User: The target is methylated-DNA--protein-cysteine methyltransferase: MIEYFDIDSPLGRIRLAAQNGELTGCYFEDQKYYPELTTLWRHNPDCTVLQEAARQLELYFAGQLQRFDLPLAPKGTAFQQEVWSALSDIESGRLSTYQQIANFLGRPRATRAVGAAVGRNPISVIIPCHRVIGGNGSLTGYAGGLNRKQALLELENALL

The starting nanobody, numbered sequentially like the target, is: QVQLVESGGGLVQAGGSLRLSCAASGSTFDISSMGWYRQAPGKERELVAAILVNLDKTYYADSVKGRFTISRDNAKNTVYLQMNSLKPEDTAVYYCAAVREGSIRKYWGQGTQVTVSS

All structures and outcomes here are predictions, not measurements, and real binding may differ.

How does binding shift, if at all, with the binder replacements L52→Y, N54→I and K57→R?

Advisor: Predicted binding shifts sharply upward. In CDR2, L52 rests against target E154; the larger tyrosine also reaches L159 and L160 and hydrogen-bonds to N157. Binder I54 gives up asparagine's side-chain hydrogen bond to target E154 but extends its packing to N147, while binder R57 settles against target L155. Broader packing plausibly explains the gain, though no single replacement can be credited. This becomes the working design.

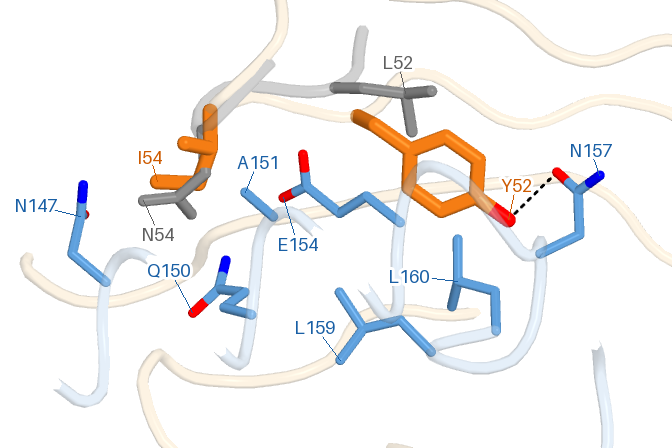
N54→I and L52→Y near target N147, E154 and N157, with old side chains gray, new ones orange and target residues blue. Here and below, any dashes link polar atoms that lie close in one sampled model; the description keeps to bonds found in a majority of the models.

User: Which binds more strongly, the working design or one with A97→L, E101→L and S103→K?

Advisor: The working design, by a wide predicted margin. Binder L97 gains packing against target L160, but L101 only grazes target Q150, as the glutamate does. Binder K103 loses serine's hydrogen bond to the target G137 backbone, which may weaken CDR3's attachment to that loop.

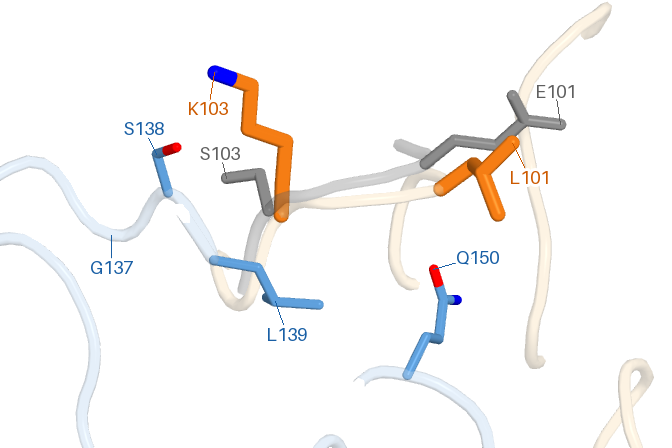
S103→K and E101→L beside target G137, S138, L139 and Q150.

User: Would you expect S32→L, Y52→L and K106→R to loosen the hold?

Advisor: Yes, the modelled hold loosens greatly. Binder L32 touches target Q150 but cannot hydrogen-bond as serine does, and binder L52 loses tyrosine's reach to target N157, L159 and L160. New hydrogen bonds from binder R106 to the target's L159 and L160 backbone apparently cannot compensate.

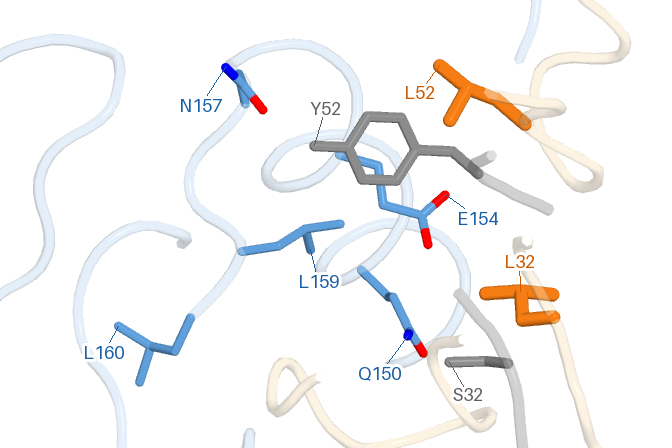
Y52→L and S32→L with target Q150, E154, N157 and L160.

User: What's the verdict on L55→Y, S103→Y and I104→L?

Advisor: Unfavorable: much weaker predicted binding, with no reliable placement of the binder. In the working design, L55 touches target L11 and A151, S103 bonds to target G137, and I104 nestles among target L95, I133 and L159. The new shapes may fit poorly, but their contacts are unknown.

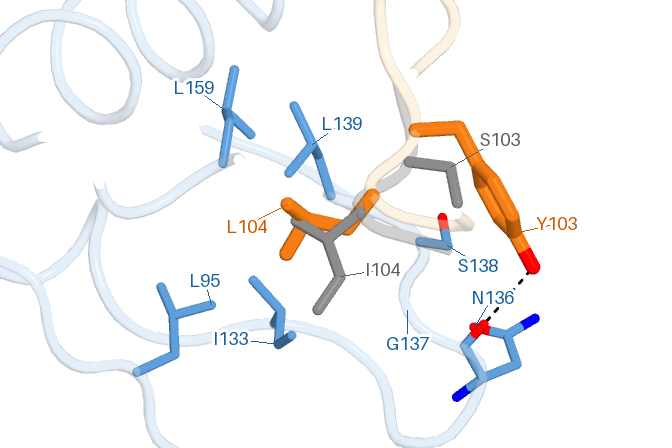
I104→L and S103→Y near target L95, I133 and G137.

User: Does binding shift with S32→Q, V53→I and V99→T?

Advisor: It shifts steeply downward in the prediction. Binder position 32 loses its hydrogen bond to target Q150, and position 53 its backbone bond to target E154. Binder T99 loses valine's packing against target L159 and L160, perhaps because a hydroxyl suits those leucines less than a methyl does.

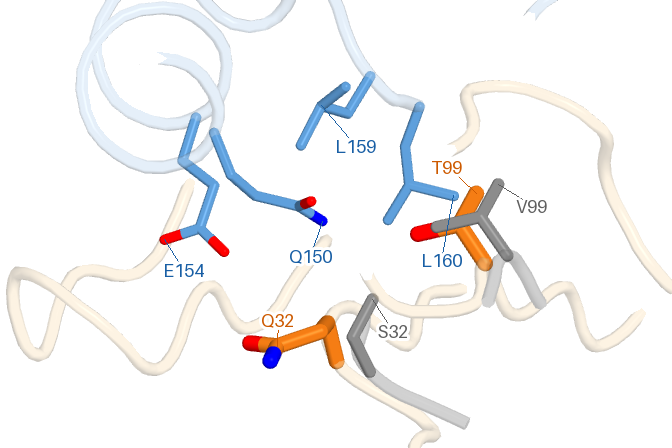
V99→T and S32→Q with target Q150, E154, L159 and L160.

User: How does a design with Y52→L, V53→F and I54→N rank against the working design?

Advisor: The working design is predicted to bind far more strongly. Restoring the starting residues at binder positions 52 and 54 shrinks their broad contacts to target E154 alone, and binder F53 finds no lasting partner. This supports the value of the tyrosine and isoleucine, although the phenylalanine may share the blame.

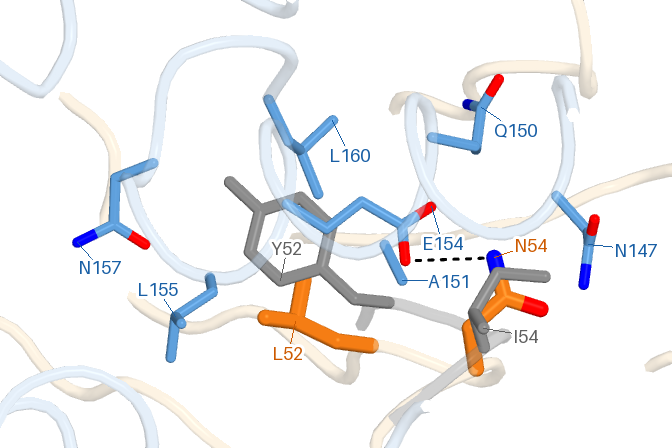
I54→N and Y52→L beside target N147, A151, E154 and N157.

User: Would L55→Y, G102→F and I104→H loosen the hold?

Advisor: Yes, it is expected to loosen severely, and no dependable bound arrangement emerges. In the working design, G102 and I104 pair backbone to backbone with target L139 and G137. Polar histidine may suit isoleucine's hydrophobic site poorly, but either of the other new rings could also interfere.

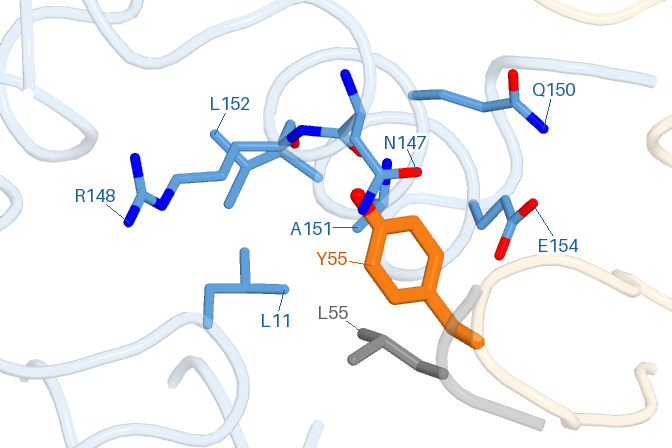
L55→Y laid onto the working design's pose, near target L11, A151 and E154.

User: What's the verdict on S32→N, G102→V and I104→H?

Advisor: Unfavorable: computed binding is far weaker, and the binder's position is uncertain. The replacements affect its hydrogen bond to target Q150 and both residues pairing with the target's L139 and G137 backbone. Histidine at binder position 104 is again a suspect, though it is not isolated.

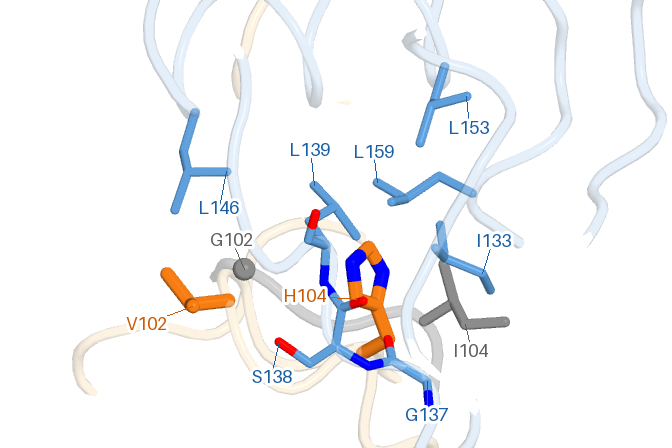
I104→H and G102→V laid onto the working design's pose, near target I133, G137 and L139.

User: Which way, if any, does binding move with S32→R, G102→S and S103→L?

Advisor: Far downward, according to the prediction. The original residues hydrogen-bond to target Q150, L139 and G137, respectively. Leucine lacks serine's hydroxyl, which may matter, but the modelled complex is too uncertain to show which bonds survive.

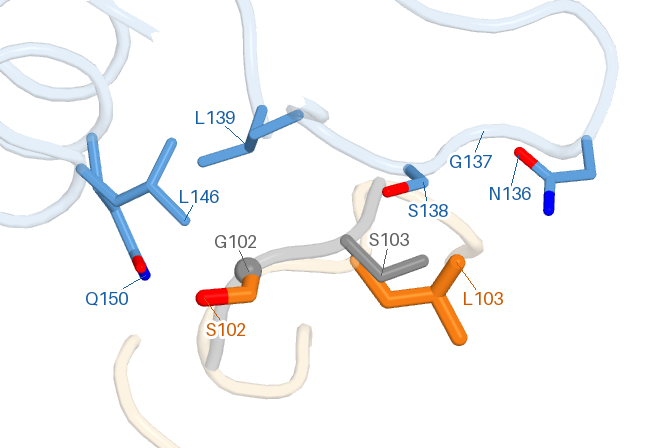
G102→S and S103→L beside target G137, L139 and Q150.

User: Rank Y59→D, V99→R and I104→L against the working design.

Advisor: The working design has much stronger predicted binding. Its Y59 lies against target N157, and its V99 and I104 against target leucines. The variant has no trustworthy pose; putting charges at packing positions may be costly, as may changing the branching at binder position 104.

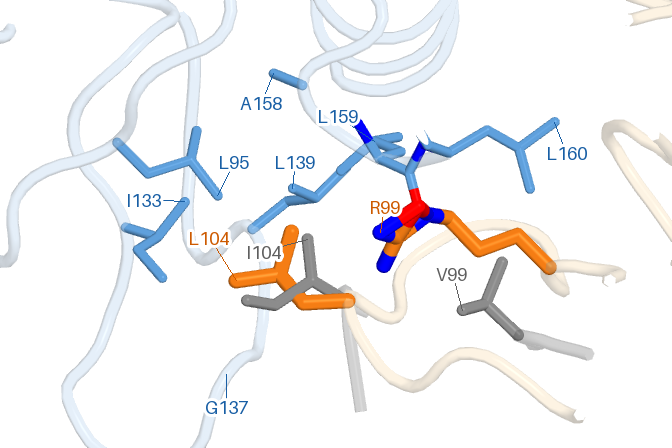
I104→L and V99→R near target L95, I133, L159 and L160.

User: Do you expect A50→W, Y52→H and I54→L to loosen the hold?

Advisor: Yes, the predicted hold is far looser, with no clear docking position. Binder A50 only brushes target L160, and tryptophan might crowd that spot. The other replacements may disturb the binder's packing around target E154, though no contacts confirm this.

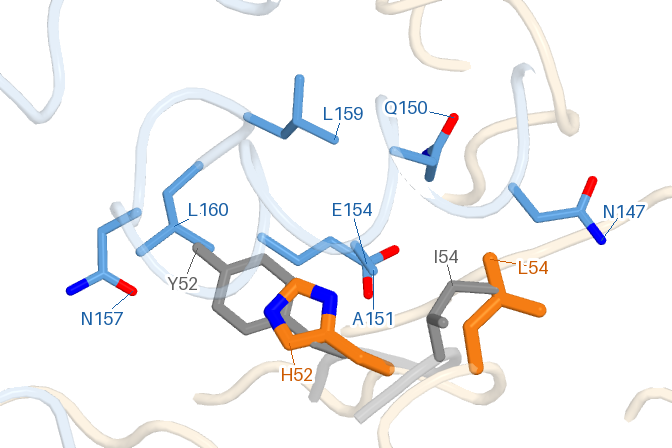
I54→L and Y52→H with target A151, E154, N157 and L160.

User: What's the verdict on V53→P, E101→P and G102→Y?

Advisor: Favorable: stronger predicted binding. Binder Y102 keeps glycine's backbone bond to target L139, adds packing against L146, N147 and Q150, and hydrogen-bonds to N147 and, through its backbone, Q150. Both prolines merely skim the target, though they may stiffen their loops. The added contacts seem to outweigh lost hydrogen bonds to target E154 and lost packing on L159, but tyrosine's share is not isolated. All three replacements enter the working design.

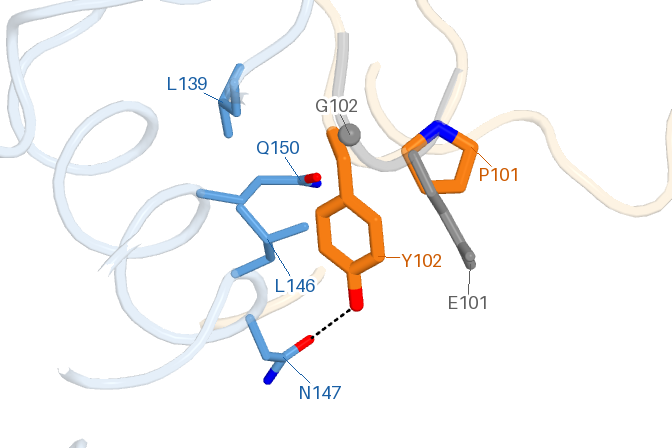
G102→Y and E101→P beside target L139, L146, N147 and Q150.

User: How does binding respond to D30→S, L55→I and K106→L?

Advisor: Predicted binding drops sharply. Binder I55 trades leucine's contacts with target P10 and L11 for E154 and L155, while binder R57 loses target L155. That rearrangement may be the cost, since binder position 30 stays off the interface and position 106 still touches target L160.

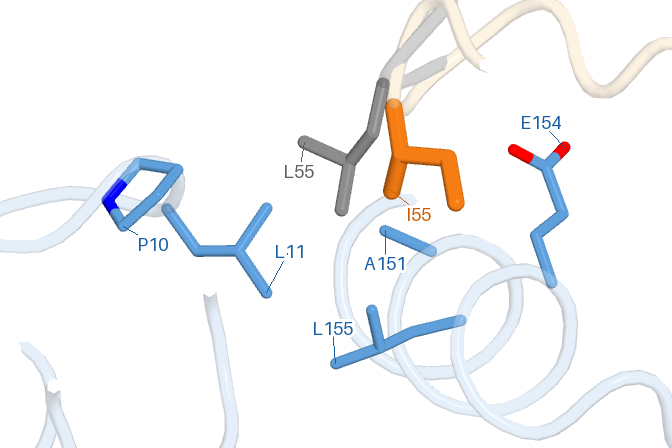
L55→I among target P10, L11, A151, E154 and L155.

User: Which binds more strongly, the working design or one with G35→L, A97→S and I104→M?

Advisor: The working design, by a large computed margin. Its small G35 and A97 sit at the edge of target L160, and its I104 fits against target L95 and I133. Added bulk or flexible methionine might spoil that fit, but the variant cannot be placed reliably.

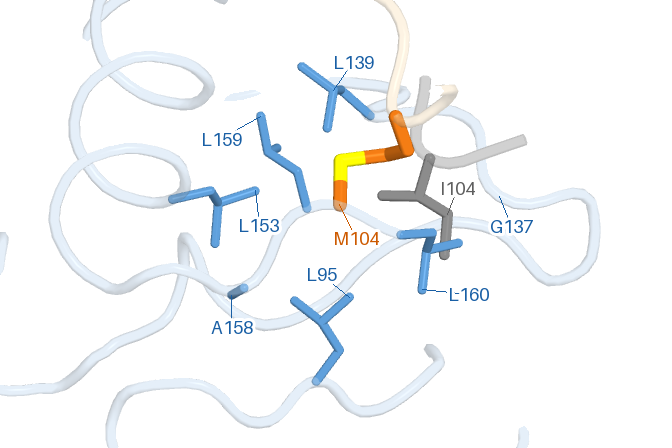
I104→M near target L95, G137, L139 and L159.

User: Would Y59→W, I104→T and R105→Y loosen the hold?

Advisor: No, the predicted hold is about unchanged. Binder W59 lies against target N157 as tyrosine does, and position 105 goes from marginal contact to nothing steady. Binder T104 loses isoleucine's hydrophobic packing but keeps the backbone pairing with target G137 and adds a hydroxyl bond there. That bond and gains elsewhere, including binder S33 bonding to target E154, may offset the loss. The working design stays.

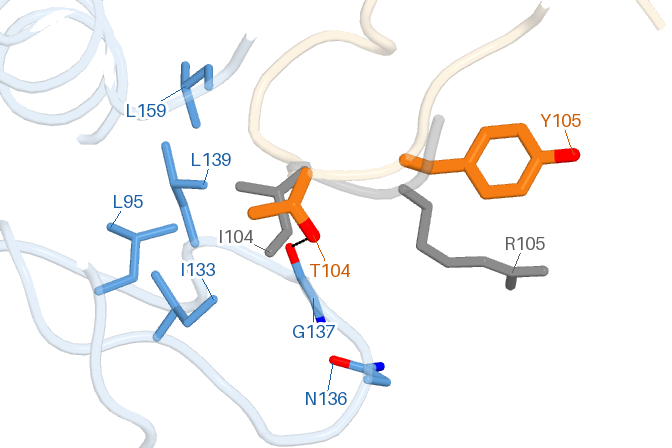
I104→T and R105→Y beside target L95, I133, N136 and G137.

User: Which design is best overall, and what does this target want?

Advisor: The best carries L52→Y, V53→P, N54→I, K57→R, E101→P and G102→Y, and is predicted to bind far better than the start: QVQLVESGGGLVQAGGSLRLSCAASGSTFDISSMGWYRQAPGKERELVAAIYPILDRTYYADSVKGRFTISRDNAKNTVYLQMNSLKPEDTAVYYCAAVRPYSIRKYWGQGTQVTVSS

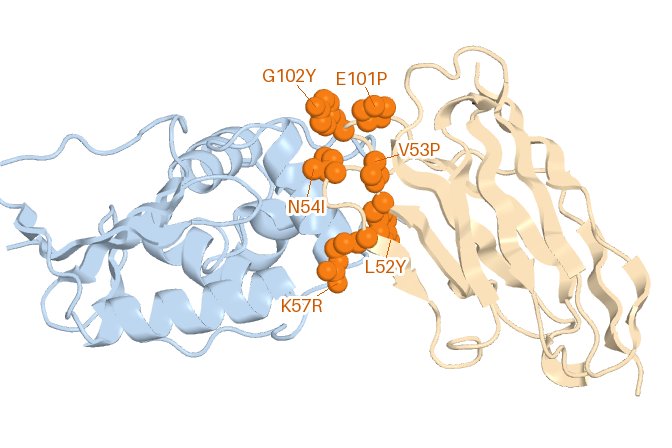
The whole final complex, target pale blue and binder pale orange, with side chains that differ from the start as orange spheres.

The predictions favor broad CDR2 packing around the target helix bearing E154. That means tyrosine at binder position 52, combining a ring with a hydrogen bond to target N157; isoleucine at 54 along the helix; leucine at 55 toward target P10 and L11; and arginine at 57 against target L155. Either tyrosine or tryptophan appears acceptable at binder position 59. Binder S32 supplies a small polar partner for target Q150, while binder S33, Y37, L47 and K106 surround target L160.

In CDR3, they favor backbone pairing with target L139 and G137, through tyrosine at binder position 102 and a beta-branched residue at 104, either isoleucine or apparently threonine. They disfavor designs with leucine, histidine or methionine at binder position 104, polar residues at 99, larger residues at 32 or 103, or no tyrosine at 52. Because the replacements come in groups, each preference remains an inference.